The problem at this site on cytidine deaminase from Acidimicrobiales is how to grip a surface made largely of loop, where exposed backbone and aromatic rings lie among long, positively charged side chains. An antibody Fv has to cover the greasy parts while giving partners to the polar groups it takes out of water. All structures and binding effects here are computed, not measured.

Target sequence: MTTDVNLLDIAREARQKSYAPFSKFRAGAALETTSGDIVPGVIVENVSLGLAMCAERVALFAAVAQGQRPARLGLVAPSTDGDLTWPCGACLQVALELGGAEMVIEVGNIDGTESGRATVGELIPRGPKVDVDD

Starting Fv: VH: QVQLVQSGAEVRKPGASTKVSCKASGYTFIYGSIHWVRQAPGQGLEWMGIIIAINNRKTYAQKLQGRVTMTRDTSTSTVYMELSSLRSEDTAVYYCARETFYREINDYAIDYWGQGTLVTVSS VL: QSVLTQPSSVSGTPGQRVTISCSGSSSKLEKYTFNWYQQLPGTAPKLLIYGGSYRASGVPDRFSGSKSGTSASLAISGLQSEDEADYYCAASDSDYYTTVFGGGTKLTVL

Modelled complex:
């Protein structure tokens, strides 16, 4: 029996497994696929900082590797400048490509006291798009 | 080898400020976080705060919030701790200390300490 | 603010096993990482145990640690005179980047 899925709770739990030894900025993601599967992601840093991978993209890429399509994403991360942390432009562009503009993004802070919700299209309204459904 | 070398002892009057420096060497400075810990004469260790060198984020002990400021200068690999509105109970040895990431626990422990800086607050 | 409580002193004779307790005041400490430090007189502290039970490099096997819930314990078997020192437990929260030290325990070797 499937219960209601709280993506932010799953993302918060996943966040504990982050590999962020350099910044200490631990972030977790939970991606629900169109089939209802949940794919976690965590930030994975590298000593070569350009190789770091955001939690959102870890989950999005893993979903593709499993033959799944993204439906909605939850992200839990530390606040930035006192505000909720939203996905970066790179993560939004990947989400746009794989999940489309109507894909829902939810974000939450570490202690669960604040959250926000938006579509990918609202967050990156002029991101490049091409029709790849042949 | 990791080394943390601190500035010399200071004597200050109540109400003044002190700024202690901690020069790091033997590792890539921006990949390490530095704690400040003080120890009053005959007393235990008191955590003061942490500065994360790569992104300049700081967290201070609640007791000291508003009086302590931690900064870093990446070009000199140096961390600073400034404590303002000094009181006699701020007399202590002030340590900077670097944490190490331990993969076995996916977390940190403080493992390298500076030599300590005695700050005496007296009228 | 979370508090870690240690006995103020512990004593033993050479060859004995002694333990030093560290009791946390808050359920939040269940998620914290616990570490143990040795401080010889006039020196900076030295890491003994990280993550509740792992020995730091160069620490003899006779030092061991354990953690249960919000409490931690340091055990020293085969007590030696050079073990006479102050011992501190510490707990750290990687979510909010905070650390708290226990009050310290003076170990006397009789």
């Amino acid at each position: 029996m499937t219960t209601d899925v709280n993506l932010l709770d799953i993302a918060r739990e996943a966040r504990q497994k982050s590999y962020a030894p350099f910044s200490k900025f631990r972030a977790g993601a939970a991606l629900e696929t169109t089939s209802g599967d949940i794919v976690p992601g965590v930030i994975v840093e590298n000593v070569s900082l350009g190789l770091a991978m955001c939690a959102e993209r870890v989950a999005l890429f893993a979903a593709v590797a499993q033959g799944q399509r993204p439906a909605r994403l939850g992200l839990v991360a530390p606040s930035t400048d006192g505000d909720l942390t939203w996905p970066c432009g790179a993560c939004l562009q990947v989400a746009l490509e794989l999940g489309g503009a109507e894909m829902v993004i939810e974000v939450g802070n570490i202690d669960g006291t604040e959250s926000g919700r938006a579509t990918v299209g609202e967050l990156i309204p002029r991101g490049p798009k091409v029709d790849v459904d042949d | 080898q990791v080394q943390l070398v601190q500035s010399g002892a200071e004597v200050r009057k109540p109400g003044a400020s002190t700024k202690v420096s901690c020069k790091a060497s033997g590792y890539t400075f921006i990949y390490g976080s530095i704690h400040w810990v003080r120890q009053a004469p005959g007393q235990g260790l008191e955590w003061m705060g942490i500065i994360i060198a790569i992104n300049n984020r700081k967290t201070y002990a609640q007791k000291l919030q508003g009086r302590v400021t931690m900064t870093r200068d990446t070009s000199t690999s140096t961390v600073y701790m400034e404590l303002s509105s000094l009181r006699s109970e701020d007399t202590a040895v002030y340590y900077c200390a670097r944490e190490t990431f331990y993969r076995e626990i996916n977390d940190y422990a403080i493992d390298y300490w500076g030599q300590g800086t005695l700050v005496t607050v007296s009228s | 603010q979370s508090v870690l409580t240690q006995p103020s002193s512990v004593s033993g004779t050479p060859g004995q096993r002694v333990t030093i307790s560290c009791s946390g005041s808050s359920s939040k400490l269940e998620k914290y990482t616990f570490n143990w430090y040795q401080q010889l007189p006039g020196t900076a502290p030295k890491l003994l145990i990280y993550g509740g039970s792992y020995r730091a490099s160069g620490v003899p096997d006779r030092f061991s640690g354990s953690k249960s819930g919000t409490s931690a314990s340091l055990a020293i078997s085969g007590l030696q005179s050079e073990d006479e020192a102050d011992y501190y437990c510490a707990a750290s929260d990687s979510d909010y980047y905070t650390t708290v030290f226990g009050g310290g325990t003076k170990l006397t070797v009789l």

Numbering is sequential along each chain. Antibody residues are marked heavy or light, and unmarked ones belong to the target.

The starting Fv, our first working design, surrounds the loop from S18 to R26. Heavy Y31 and heavy I54 lie against F22 and L49, heavy F101 covers Y19 and P21, and heavy E99 pairs with K24. Light CDR3 reaches R15, K24, R26 and I110.

The first mutant combines heavy I52→E with heavy E99→S and is expected to be a weaker binder. The new CDR2 glutamate takes over the salt bridge to K24 from CDR3, but packing on S23 goes, and heavy Y31 and heavy I54 lose part of their hold on the hydrophobic patch. Apparently, relocating the charge does not preserve the surrounding fit.

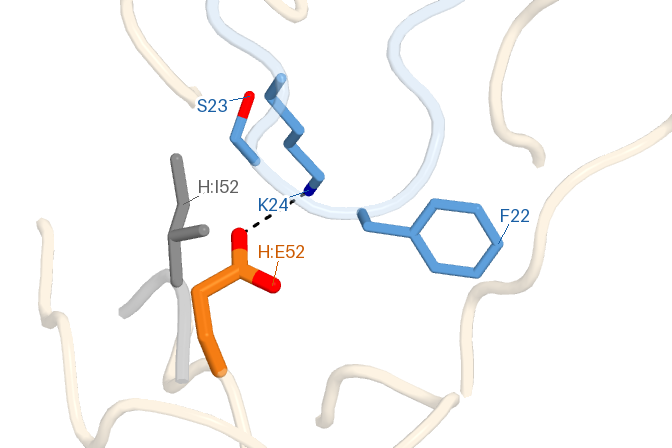
Heavy I52→E beside F22, S23 and K24, with the old side chain gray, the new one orange and target residues blue. Throughout, dashed lines are the polar contacts of just the one model drawn; the text follows the consensus of the predictions, so the two can differ.

With heavy E99→L and light Y97→W, predicted affinity decreases. Leucine only grazes K24 and cannot pair with its charge, while tryptophan keeps the packing there but loses tyrosine's hydrogen bond to the backbone. Heavy Y31 gains a bond to K24, evidently too little compensation. Both mutants so far remove heavy E99, which suggests it matters, though neither isolates it.

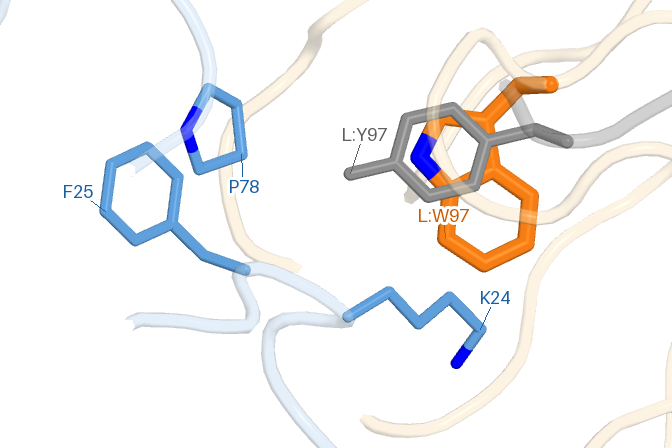
Light Y97→W with target K24, F25 and P78.

Heavy R57→E with light Y96→I leaves predicted affinity about the same. The CDR2 arginine's bond to the S79 backbone disappears, as do the tyrosine's packing on I110 and the bond from heavy R103 to Y19. These contacts look dispensable.

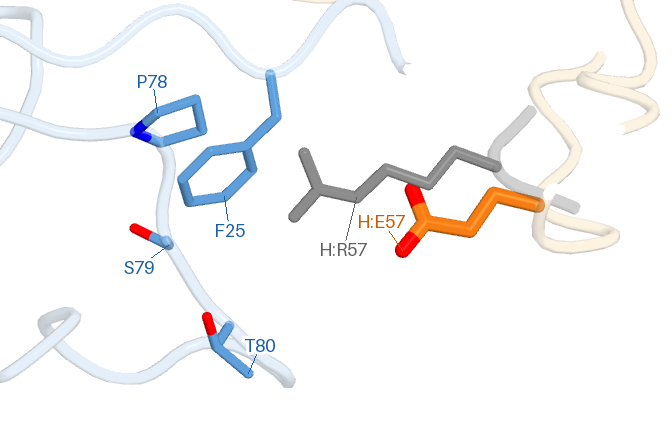
Heavy R57→E near target F25, P78, S79 and T80.

Pairing heavy Y108→L with light D95→I makes little difference to the modelled interface. In heavy CDR3, leucine cannot make tyrosine's bonds to the A20 and P21 backbone, and it only brushes P21 and K24. Isoleucine stays against I110 but gives up the R15 salt bridge, and heavy R103 leaves Y19. The contacts do not explain why so much loss is tolerated.

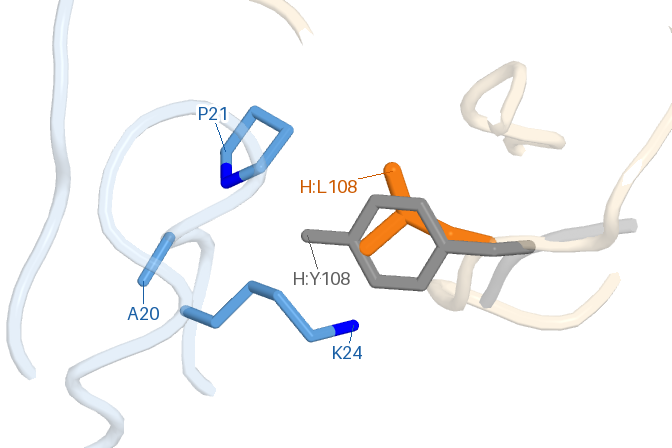
Heavy Y108→L beside target A20, P21 and K24.

Light Y97→N alone is about as likely to bind, by the model. Asparagine still lies against K24 without the backbone bond, and light D95 gains a salt bridge to R26, which may offset the loss.

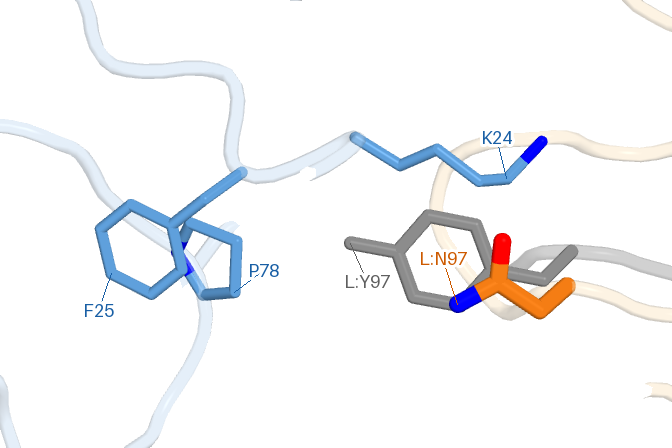
Light Y97→N with target K24, F25 and P78.

For heavy I30→V with light S94→E, predicted affinity holds steady. Valine, like isoleucine, merely skims F22 from CDR1. Glutamate turns a hydrogen bond with R26 into a salt bridge, while heavy R103 stops packing on Y19. An exposed ion pair often gains little over contact with water, which may apply here.

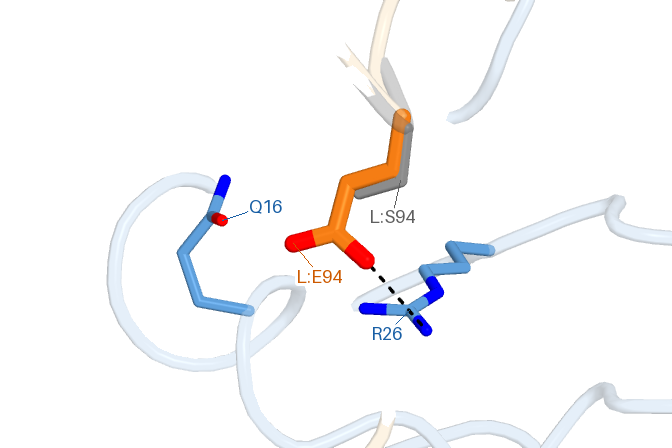
Light S94→E near target Q16 and R26.

Heavy R103→D and light Y96→T together are expected to bind much as the working design does. The shorter side chains lose touch with Y19 and I110 respectively, further evidence that these two CDR3 positions contribute little.

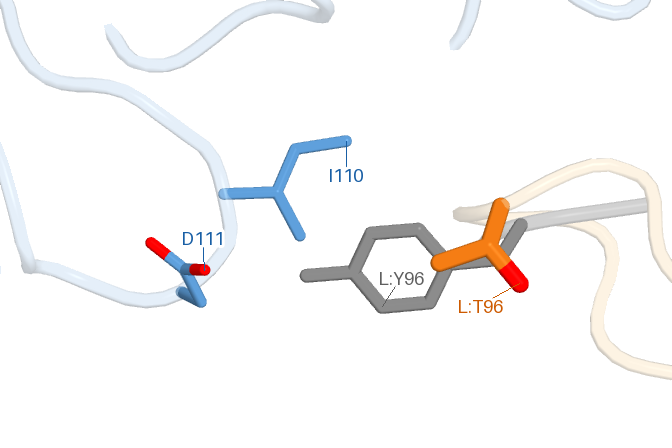
Light Y96→T near target I110 and D111.

When heavy N55→R joins light T33→I, the modelled interface improves. Arginine keeps asparagine's bond to the S23 backbone and lays its longer side chain against S23 and F25, although heavy I54 slips off F22. Light position 33, in CDR1, makes no lasting target contact before or after. The added packing is the likelier cause, but the edits are not separated. Both enter the working design.

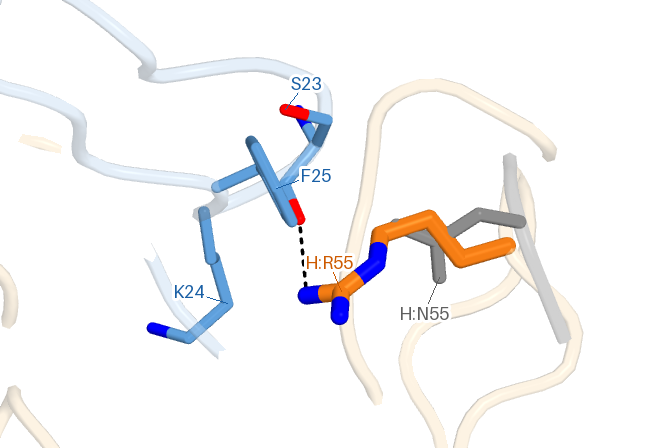
Heavy N55→R beside target S23, K24 and F25.

Heavy I52→L, on its own, makes the Fv less likely to bind, by the model. Leucine still rests on K24, but heavy I54 loses S23, and heavy R55 loses both its backbone bond and F25. I infer that isoleucine's branching close to the main chain helps seat CDR2.

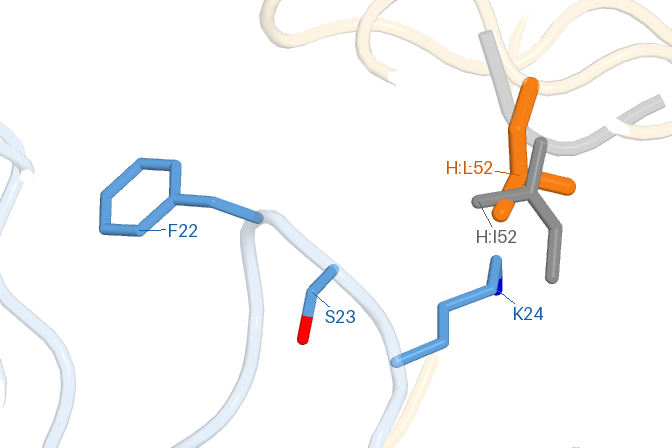
Heavy I52→L beside target F22, S23 and K24.

Next come heavy D107→E and light D95→E, and predicted affinity decreases. The salt bridges survive, from heavy CDR3 to R26 and from light CDR3 to R15. Light E95 trades packing on I110 for a hydrogen bond to Q16. That trade, or the cost of ordering longer side chains, may be responsible.

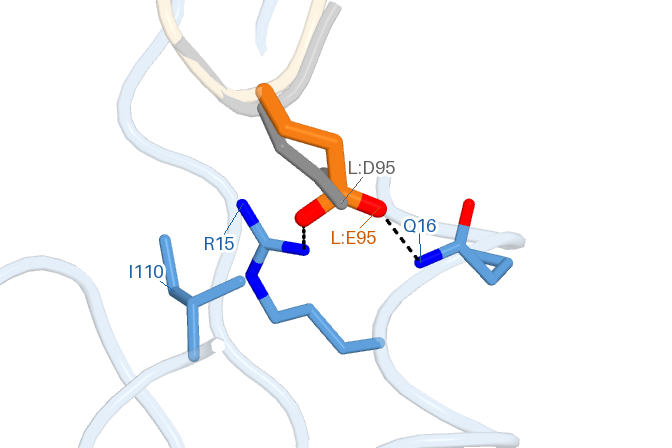
Light D95→E among target R15, Q16 and I110.

The modelled interface deteriorates with heavy S33→E and heavy R55→D. The CDR1 glutamate packs against K24, which serine hardly reached, but forms no salt bridge. Aspartate, short and unable to donate a hydrogen bond, abandons S23 and F25. Heavy R57 picks up the S23 backbone bond, so the missing packing is a plausible culprit.

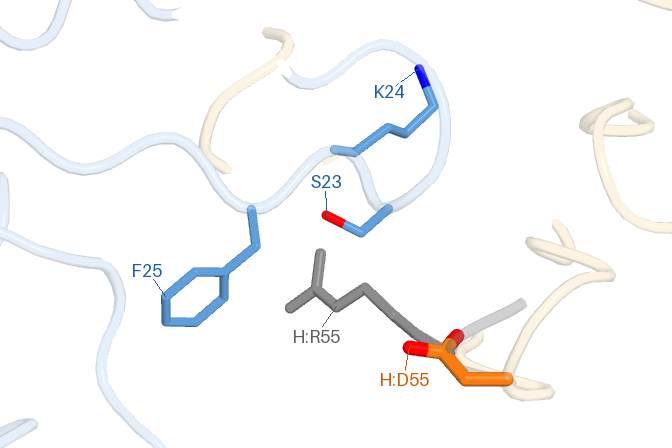
Heavy R55→D beside target S23, K24 and F25.

A mutant carrying heavy Y31→N and light Y97→S is expected to be a weaker binder. Asparagine retains F22 but loses the ring's packing on V47 and L49 and its bond to the V47 backbone. Serine loses the K24 backbone bond and scarcely reaches that residue, and heavy R55 comes off F25. Since light Y97 proved replaceable earlier, I suspect heavy Y31, though serine may simply be too small.

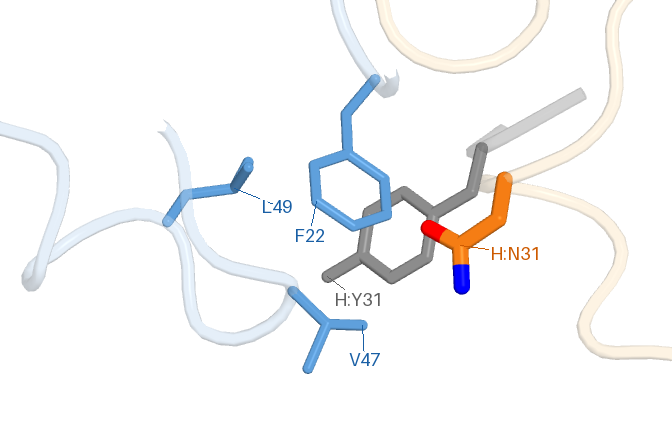
Heavy Y31→N with target F22, V47 and L49.

Reverting heavy R55→N while adding light Y97→K decreases predicted affinity. Asparagine now only grazes S23 and leaves F25 uncovered, although heavy I54 regains F22. Lysine packs on K24 without the backbone bond and brings like charges together. The result fits a useful role for heavy R55, but repulsion could contribute too.

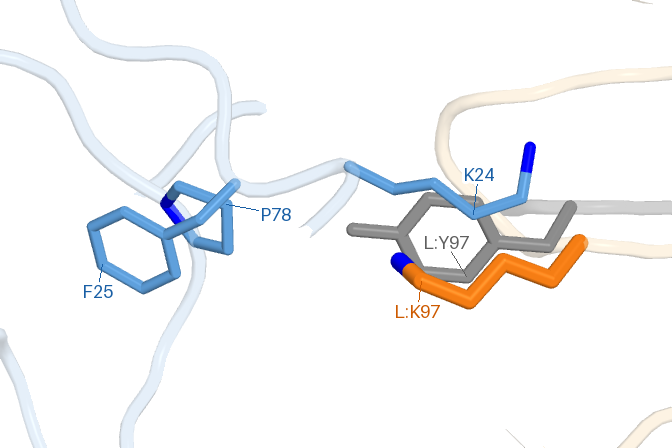
Light Y97→K with target K24, F25 and P78.

Heavy Y108→H alone is expected to be a stronger binder. Histidine keeps the packing and backbone bond at P21, gives up the A20 bond, and replaces packing on K24 with a hydrogen bond. Heavy I54 also returns to F22. A compact ring that can both donate and accept bonds seems to suit this spot, offering what leucine could not. The working design takes this edit.

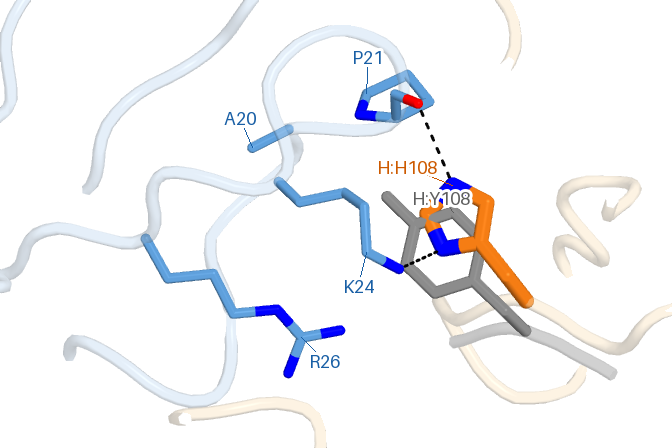
Heavy Y108→H among target A20, P21, K24 and R26.

With heavy N106→D, the Fv is less likely to bind, by the model. This CDR3 asparagine bonds to the S18 backbone and, through its own main chain, to R26, whereas aspartate holds neither. The amide probably donates to a backbone carbonyl, which a carboxylate would repel.

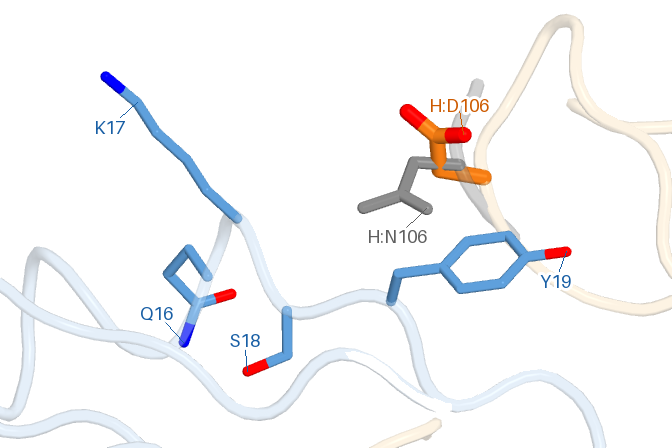
Heavy N106→D near target Q16, K17, S18 and Y19.

The best design overall carries heavy N55→R, heavy Y108→H and light T33→I. It is expected to be a far stronger binder than the start, though confidence in its modelled interface is only moderate.

Final Fv: VH: QVQLVQSGAEVRKPGASTKVSCKASGYTFIYGSIHWVRQAPGQGLEWMGIIIAIRNRKTYAQKLQGRVTMTRDTSTSTVYMELSSLRSEDTAVYYCARETFYREINDHAIDYWGQGTLVTVSS VL: QSVLTQPSSVSGTPGQRVTISCSGSSSKLEKYIFNWYQQLPGTAPKLLIYGGSYRASGVPDRFSGSKSGTSASLAISGLQSEDEADYYCAASDSDYYTTVFGGGTKLTVL

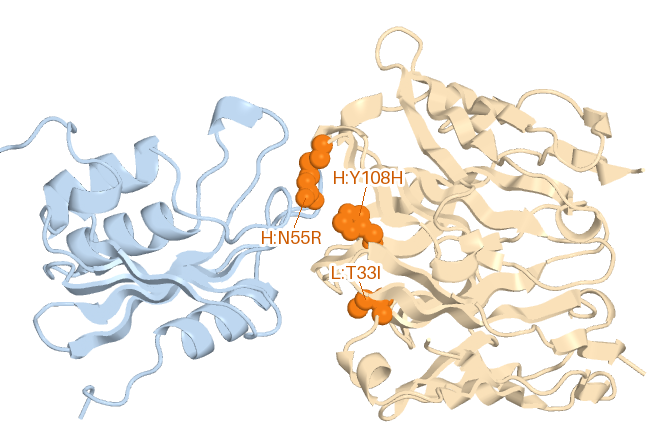
The final complex, with the target pale blue, the binder pale orange and the changed side chains as orange spheres.

The predictions favor a close fit around the S18 to R26 loop. The single edits support isoleucine at heavy 52 against S23 and K24, histidine at heavy 108 between P21 and K24, and a neutral amide at heavy 106 for the S18 backbone. Paired edits suggest a long hydrogen-bond donor at heavy 55 for S23 and F25, an acid at heavy 99 for K24, and tyrosine at heavy 31 over F22, V47 and L49. Heavy F101 covers Y19 and P21 but is untested. Heavy 57, heavy 103 and light 96 appear permissive, and light 97 accepts asparagine. The model argues against lengthening heavy D107 and light D95 together, reshaping heavy 52, or adding acids merely because the site is basic, especially in place of a backbone hydrogen-bond donor.